# Side-chain changes in a nanobody against HigA

The starting design was a 126-residue nanobody (VHH) that sat against its target mainly through CDR3, the third of its antigen-binding loops. The target was a bacterial addiction module antidote protein of the HigA family. All structures and binding effects described here were computed, and would need to be confirmed by experiment.

Target sequence: MSKSSTTMPDNDQLPNPHPGEILLEEFLEPLALSQNALARAIDVPPRRINEIVMGKRAITADTDLRLARYFGMSEGFFLGLQADYDLMQRRRELGEQLERIAPRAA

Starting nanobody sequence: EVQLVESGGGVVQPGGSLRLSCAASGFTFSKYYMYWYRQAAGIERELIASISSDGSTYYVDSVKGRFTISRDNSENTMYLQMNSLRAEDTGLYYCARGPSRNLGFREERLRRLLYWGQGTLVTVSS

Predicted starting complex, target first:
């Protein structure tokens, strides 16, 4: 059984933060690390970091590997945040459309 | 440097009480979710209680009504008041700093984001 939110009870209004918000708020800000400094440290254009932080660009495998190396996280942590975001976002957008697809009988 | 130092553990009889403290430094304490986890022998750490930056609390069913989490932002300290202790409450109790807000994470993903203290041992035995 998977429960979301070990910090709050489950409900239909669970937050769906973009990975860029998490990168900014939980990594950059606490470390007083600028977006430009991060971009230099992981050898990517500053625009890539800025667009991720603004929620305009997805985290890719390339970015995940660079971030994981730099921050000491396991590979896939940031990419997993992106996958979770995309799934929840799309599920909310599709709504009843998914119900038109009949599950294949087991 | 983020530091979390737990204290207040000890040996207590079933039905007894203990109050744990977690002294925090190296970050703006008042901005963060804070957690108590416990680890019994041979088991993964399990979340038992949380408290948000604004004081909202959450408890797992096994401690609800017996344990009270609280925080004093002026002292950078979180507390866990444990009443009606049982043998199954025995374990190493960890303070942890979480994110600055509810991220909607499942517990396994949340754990990877936490900063941990060293733990304080609580033994409930006759």
């Amino acid at each position: 059984m998977s429960k979301s939110s070990t910090t709050m009870p489950d409900n239909d209004q669970l937050p769906n933060p973009h990975p860029g918000e998490i990168l900014l708020e939980e990594f950059l800000e606490p470390l007083a690390l600028s977006q430009n400094a991060l971009a230099r440290a992981i050898d990517v254009p500053p625009r890539r970091i800025n667009e991720i932080v603004m929620g305009k660009r997805a985290i890719t495998a390339d970015t995940d590997l660079r971030l994981a190396r730099y921050f000491g996280m396991s590979e896939g942590f940031f990419l997993g945040l992106q996958a979770d975001y995309d799934l929840m976002q799309r599920r909310r957008e599709l709504g009843e459309q998914l119900e038109r697809i009949a599950p294949r009988a087991a | 440097e983020v530091q979390l130092v737990e204290s207040g553990g000890g040996v207590v009889q079933p039905g007894g009480s203990l109050r744990l403290s977690c002294a925090a430094s190296g970050f703006t304490f008042s901005k963060y979710y804070m957690y108590w986890y416990r680890q019994a022998a041979g088991i993964e750490r399990e979340l038992i209680a949380s408290i948000s930056s604004d004081g909202s609390t959450y408890y797992v069913d096994s401690v609800k009504g017996r344990f009270t989490i609280s925080r004093d932002n002026s002292e950078n300290t979180m507390y866990l008041q444990m009443n009606s202790l049982r043998a199954e409450d025995t374990g190493l109790y960890y303070c942890a700093r979480g994110p600055s807000r509810n991220l909607g994470f499942r517990e396994e993903r949340l754990r990877r984001l936490l900063y941990w203290g060293q733990g304080t041992l609580v033994t409930v035995s006759s």

Residues are numbered sequentially along each chain, without an antibody numbering scheme. Early in CDR3, the binder faced an acidic stretch of target helix: S100 hydrogen-bonded to target E26, and R101 formed salt bridges with target E21 and E25. Further along, the contacts were largely nonpolar. Binder F105 rested on target I22 and L81, R112 on target F77, and L113 on target F27 and F77. Binder R109 lay across target G80 and L81 and paired with D84. Near the target's N-terminus, M8 and S2 met binder N102 and R106, respectively.

Each variant carried a single change and was compared with the reference, meaning the best design up to that point.

## 1. S to Y at position 100

Changing S to Y at position 100, in CDR3, made predicted binding weaker. The serine had hydrogen-bonded to target E26, partly through its backbone. The tyrosine variant could not be placed reliably on the target, so poor accommodation of the rigid ring was only a possible explanation. The starting design remained the reference.

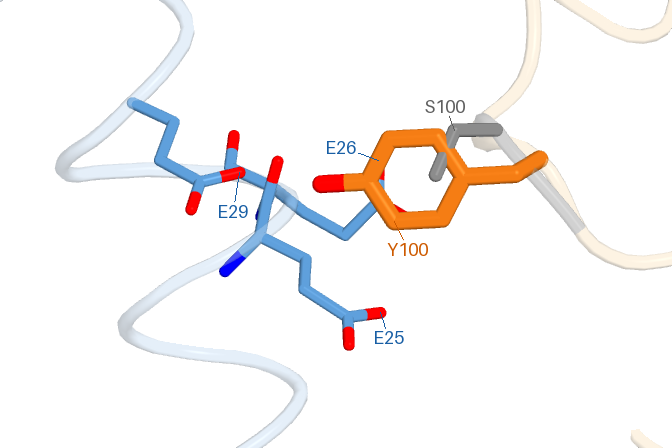
S to Y at position 100, laid onto the earlier design's pose, with the old side chain gray, the new one orange and target E25, E26 and E29 blue. Throughout, dashed lines are the polar contacts of just the one model drawn; the discussion ignores those that don't recur across predictions.

## 2. S to R at position 100

With S to R at position 100, the modelled interface improved. Arginine kept the backbone hydrogen bond to target E26, added a hydrogen bond to the backbone of E25, and lay against E26 and P30. A long, flexible, positively charged side chain probably suited this acidic helix better than serine or tyrosine did. This variant became the reference.

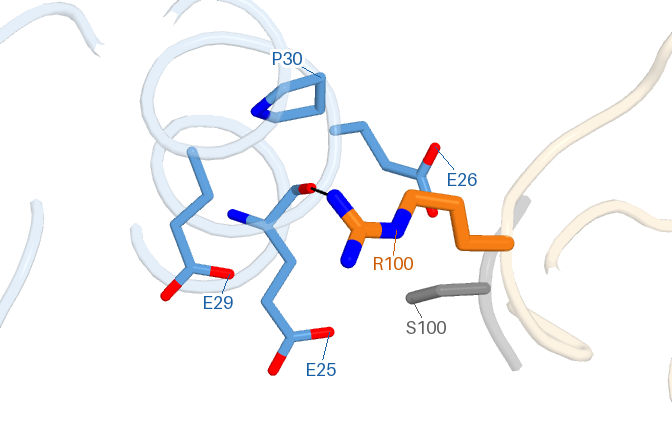
S to R at position 100, with target E25, E26, E29 and P30.

## 3. Y to F at position 32

Y to F at position 32, in CDR1, brought a large predicted loss and was not kept. The tyrosine had only grazed target P30, yet removing its hydroxyl left no dependable binding arrangement. So light a contact did not explain the size of the loss.

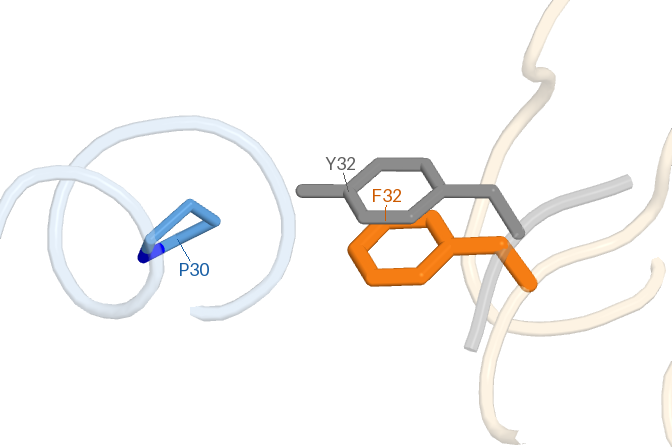
Y to F at position 32, beside target P30.

## 4. Y to E at position 58

Predicted binding was about the same after Y to E at position 58, in CDR2. The tyrosine had leaned on target M8, whereas glutamate found no lasting partner and the binder shifted. The contact with M8 was apparently dispensable, but the reference kept Y58.

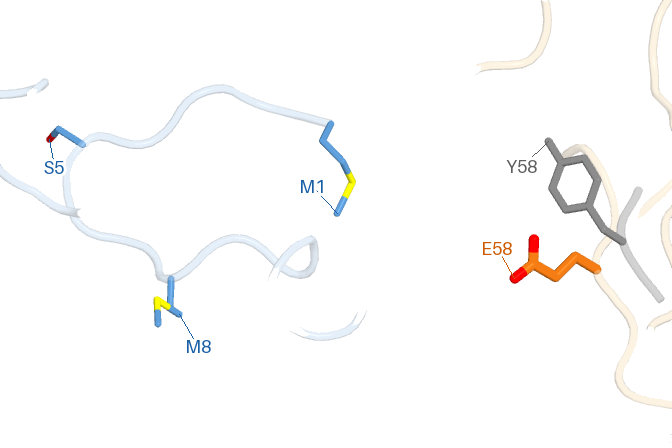
Y to E at position 58, with target M1, S5 and M8.

## 5. F to L at position 105

F to L at position 105, in CDR3, gave a predicted gain and was carried forward. Phenylalanine had touched target I22 and L81, while leucine touched only L81. As the binder repositioned, its L103 took up the contact with I22 and its R100 formed a salt bridge with target E29. The smaller hydrophobic side chain may have let the rest of the loop settle more favorably.

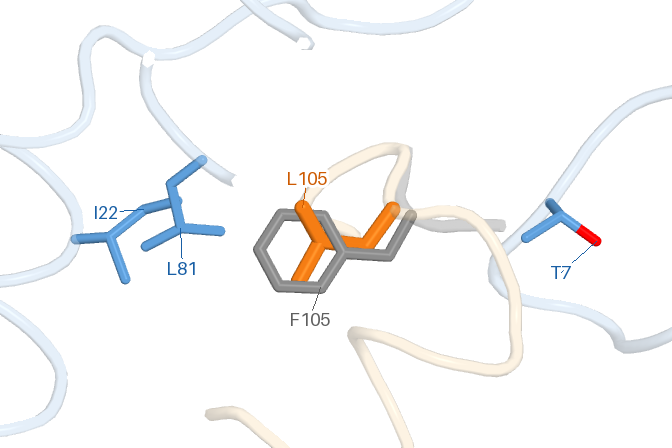
F to L at position 105, with target T7, I22 and L81.

## 6. R to Y at position 101

The modelled interface deteriorated sharply with R to Y at position 101, in CDR3. Arginine had formed salt bridges with target E21 and E25, which a neutral tyrosine could not reproduce. The variant had no well-defined placement, plausibly because that charge pairing was gone, and R101 stayed.

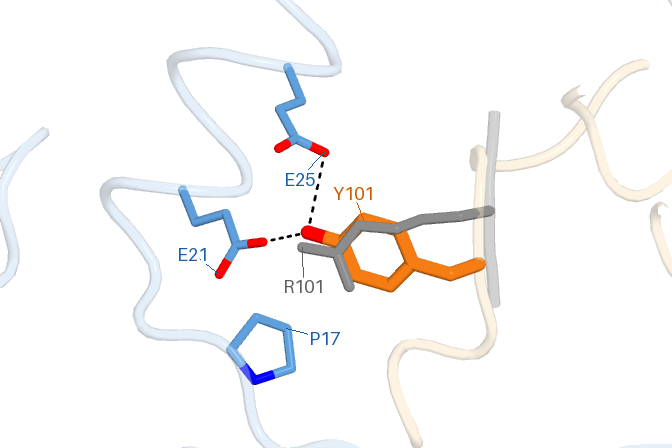
R to Y at position 101, with target P17, E21 and E25.

## 7. R to P at position 106

Changing R to P at position 106, in CDR3, made predicted binding stronger. In the reference, R106 by now formed a salt bridge with target D84. Proline rested against D84 instead, the binder moved, and binder P99 came into contact with target E26. Because proline restricts the backbone, it may have favored a loop shape worth more than the lost ion pair. P106 joined R100 and L105 in the reference.

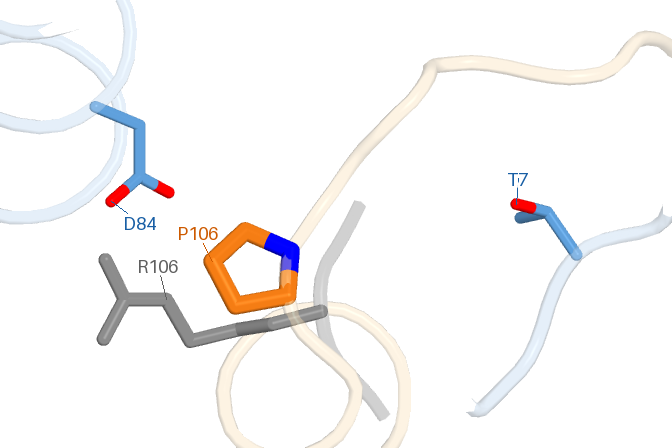
R to P at position 106, with target T7 and D84.

## 8. R to L at position 101

R to L at position 101 caused a large predicted loss and was set aside. Leucine lay against target E21, I22 and E25 and made a backbone hydrogen bond to E26, but the arginine's salt bridges were gone. In the shifted complex, binder P99 left E26 and R109 lost its hydrogen bond to the backbone of target G80. Binder R100 paired with E25, which evidently did not compensate.

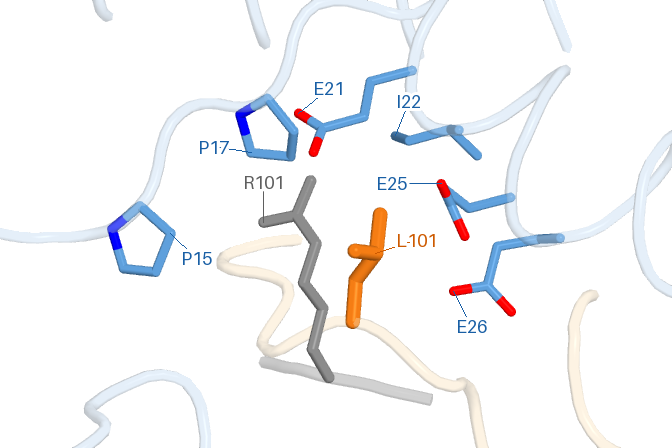
R to L at position 101, with target P15, P17, E21, I22, E25 and E26.

## 9. L to F at position 105

Predicted binding was much weaker after L to F at position 105, which restored the starting residue. The ring reached target I22 as well as L81, but the binder moved, separating its L103 from target P17, its P106 from D84 and its R109 from F77. Extra bulk here seemed to cost packing along the rest of the loop, so L105 was retained.

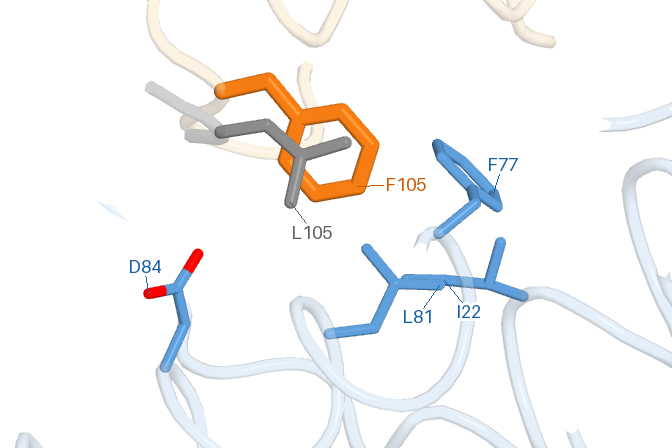
L to F at position 105, with target I22, F77, L81 and D84.

## 10. P to L at position 99

With P to L at position 99, in CDR3, the modelled interface deteriorated greatly. Proline had sat against target E26, and the leucine variant yielded no trustworthy arrangement. The proline, which was kept, may have helped hold binder R100 and R101 toward the acidic helix.

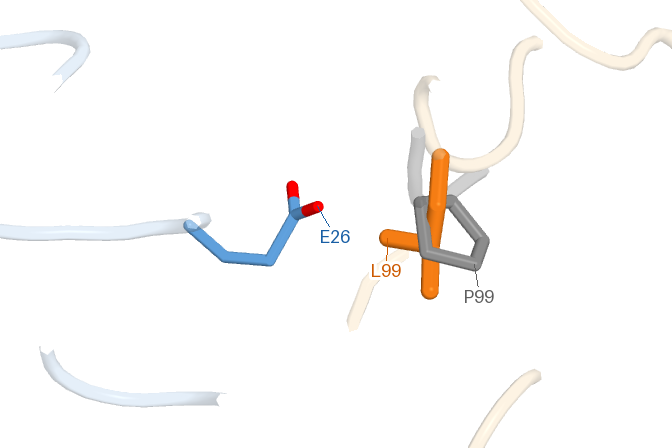
P to L at position 99, beside target E26.

## 11. S to N at position 50

S to N at position 50, in CDR2, left predicted binding essentially unchanged and was not adopted. Neither small polar residue touched the target consistently, which fitted the neutral result.

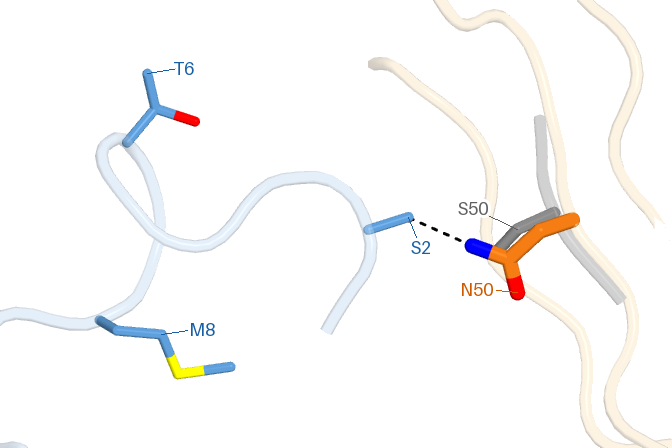
S to N at position 50, with target S2, T6 and M8.

## 12. R to G at position 101

A large predicted loss followed R to G at position 101. Glycine removed the side chain that had paired with target E21 and E25, and the binder's position became uncertain. Greater backbone freedom may have added to the cost of losing the charge. The reference stood.

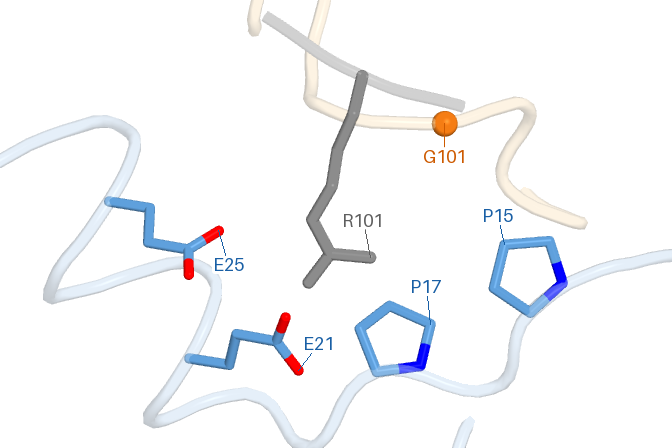
R to G at position 101, with target P15, P17, E21 and E25.

## 13. R to I at position 101

R to I at position 101 made predicted binding far weaker and was discarded. Isoleucine replaced the salt bridges to target E21 and E25 with simple packing, plus a backbone hydrogen bond to E26. Binder R100 paired with E25 and leaned on E26, but binder P99 and P106 lost their contacts and R109 lost its hydrogen bond to target G80. As with leucine, nonpolar contact appeared a poor substitute for charge.

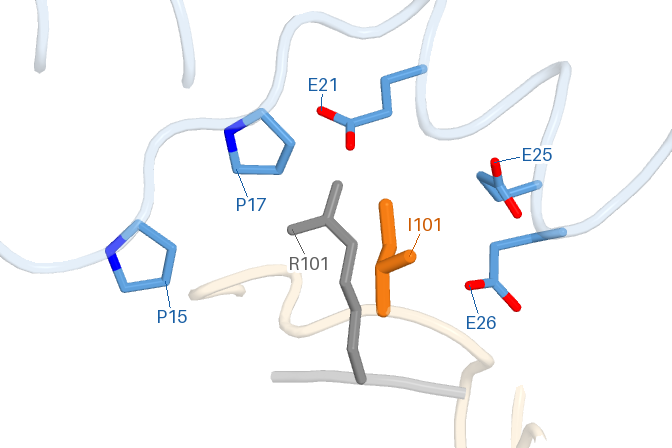
R to I at position 101, with target P15, P17, E21, E25 and E26.

## 14. R to M at position 101

The modelled interface deteriorated with R to M at position 101, though less than with the earlier replacements there. Methionine spread across target E21, I22, E25 and E26 and made a backbone hydrogen bond to E26. The binder shifted: its L103 left target P17 and met E26, its P99 left E26, and its R109 lost the hydrogen bond to G80. A flexible, unbranched chain may have mimicked arginine's shape, but it could not supply the salt bridges. R101 remained.

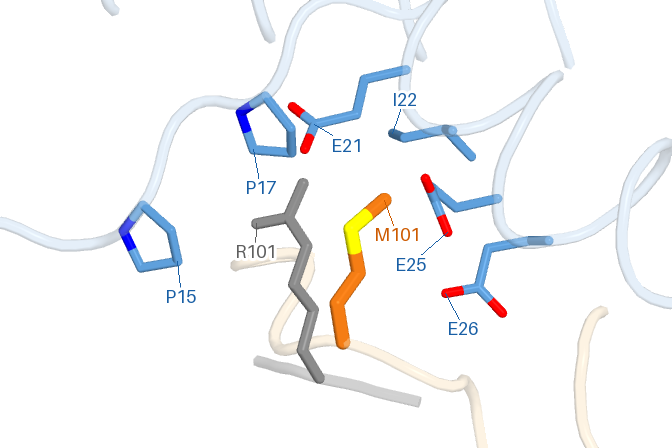
R to M at position 101, with target P15, P17, E21, I22, E25 and E26.

## 15. R to P at position 101

R to P at position 101 produced a large predicted loss and was not carried forward. No credible complex emerged. Proline could not pair with target E21 and E25 as arginine had, and its ring may also have distorted the loop.

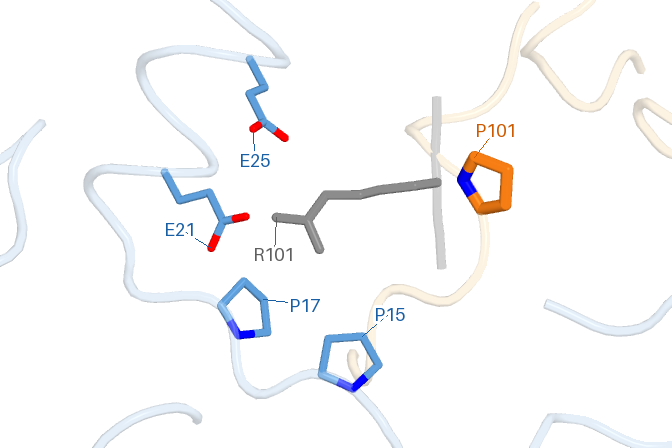
R to P at position 101, with target P15, P17, E21 and E25.

## 16. R to E at position 112

Predicted binding was stronger with R to E at position 112, in CDR3, and this variant became the reference. Although the binder shifted, glutamate did what arginine had done, hydrogen-bonding to target S74 and lying against F77. The contacts therefore did not explain why reversing the charge helped.

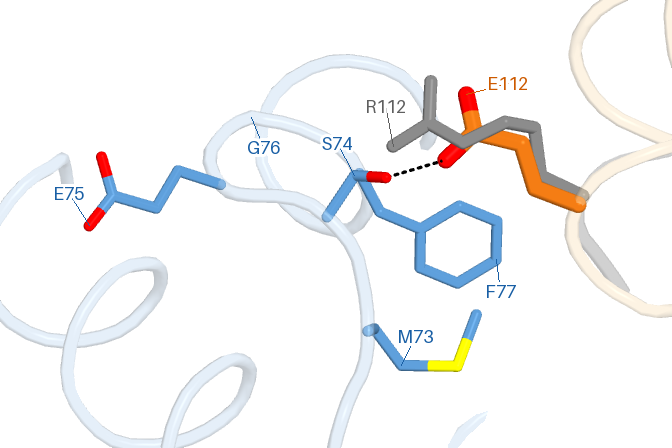
R to E at position 112, with target M73, S74, E75, G76 and F77.

## 17. N to R at position 102

N to R at position 102, in CDR3, gave no clear predicted gain or loss. Asparagine only brushed target P15 in the reference, and the longer arginine rested more fully on it. Added contact with this target loop seemed to count for little, and N102 stayed.

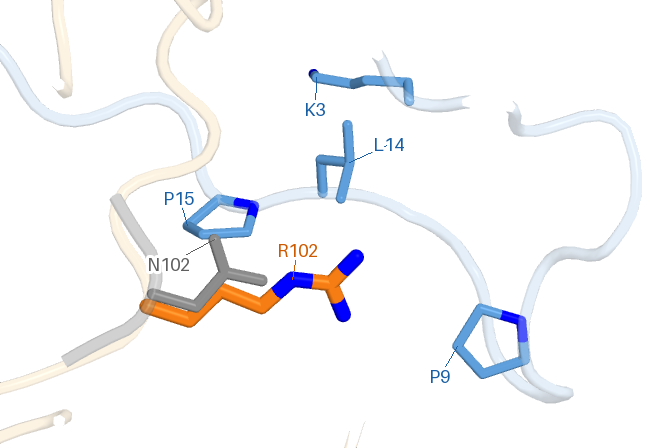
N to R at position 102, with target K3, P9, L14 and P15.

## 18. L to V at position 103

After L to V at position 103, in CDR3, the modelled interface deteriorated severely. Leucine had spanned target P17 and I22, while the shorter valine reached only I22. The binder moved, bringing its Y58 onto target P9 and its R100 onto P30, without making up the loss. The site appeared to need leucine's reach as well as its hydrophobicity, and L103 was kept.

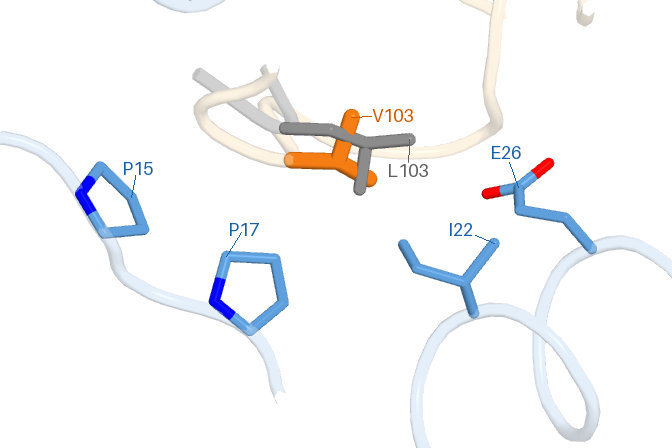
L to V at position 103, with target P15, P17, I22 and E26.

## 19. Y to R at position 58

Predicted binding held roughly steady with Y to R at position 58, and the reference was unchanged. Tyrosine had made only glancing contact with target M1 and T7, and arginine found no stable partner as the binder shifted. Tolerance of either charge suggested that this CDR2 position was peripheral.

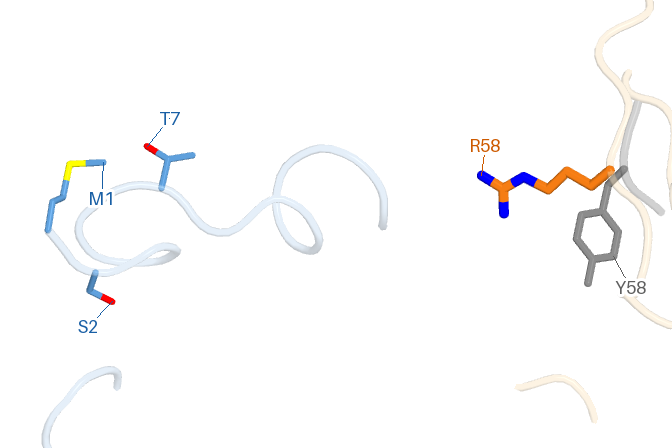
Y to R at position 58, with target M1, S2 and T7.

## The resulting design and the target's preferences

The best design was variant 16, which combined S to R at position 100, F to L at position 105, R to P at position 106 and R to E at position 112. Its predicted binding was much stronger than that of the starting design, and its interface was modelled with moderate confidence.

Final nanobody sequence: EVQLVESGGGVVQPGGSLRLSCAASGFTFSKYYMYWYRQAAGIERELIASISSDGSTYYVDSVKGRFTISRDNSENTMYLQMNSLRAEDTGLYYCARGPRRNLGLPEERLRELLYWGQGTLVTVSS

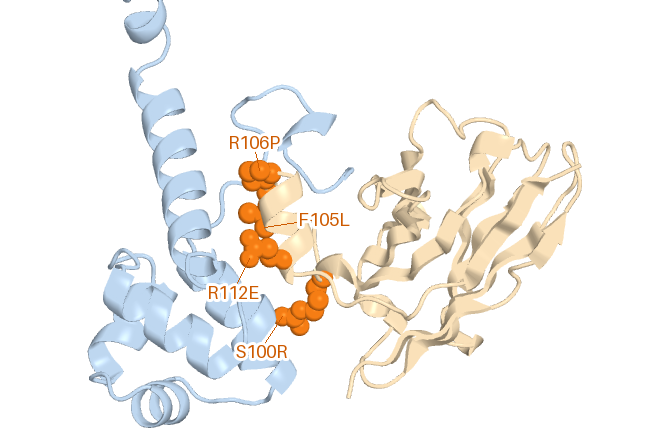
The whole final complex, with the target pale blue, the binder pale orange and the side chains that differ from the start as orange spheres.

CDR3 carried nearly all of the interface, with framework L47 also touching target M1. Against the target's acidic E21, E25, E26 and E29, the predictions favored long, positive side chains, namely binder R100 and R101. Against the nonpolar surface they favored hydrophobic residues of a particular size: L103 to span target P17 and I22, and L105 on target L81. Proline was preferred at binder positions 99 and 106, perhaps for loop shape.

Beside target S74 and F77, glutamate was favored over arginine at binder position 112, so positive charge was not an advantage everywhere. Binder R109 engaged target F77, G80, L81 and D84, and L113 covered target F27 and F77, although neither was varied to test its importance.

The changes tried at binder positions 50, 58 and 102 made little difference. The predictions argued against tyrosine at position 100, a shorter side chain at 103, phenylalanine at 105, leucine at 99 and removal of the Y32 hydroxyl. Most consistently, they favored keeping R101 paired with target E21 and E25 over every uncharged replacement tried.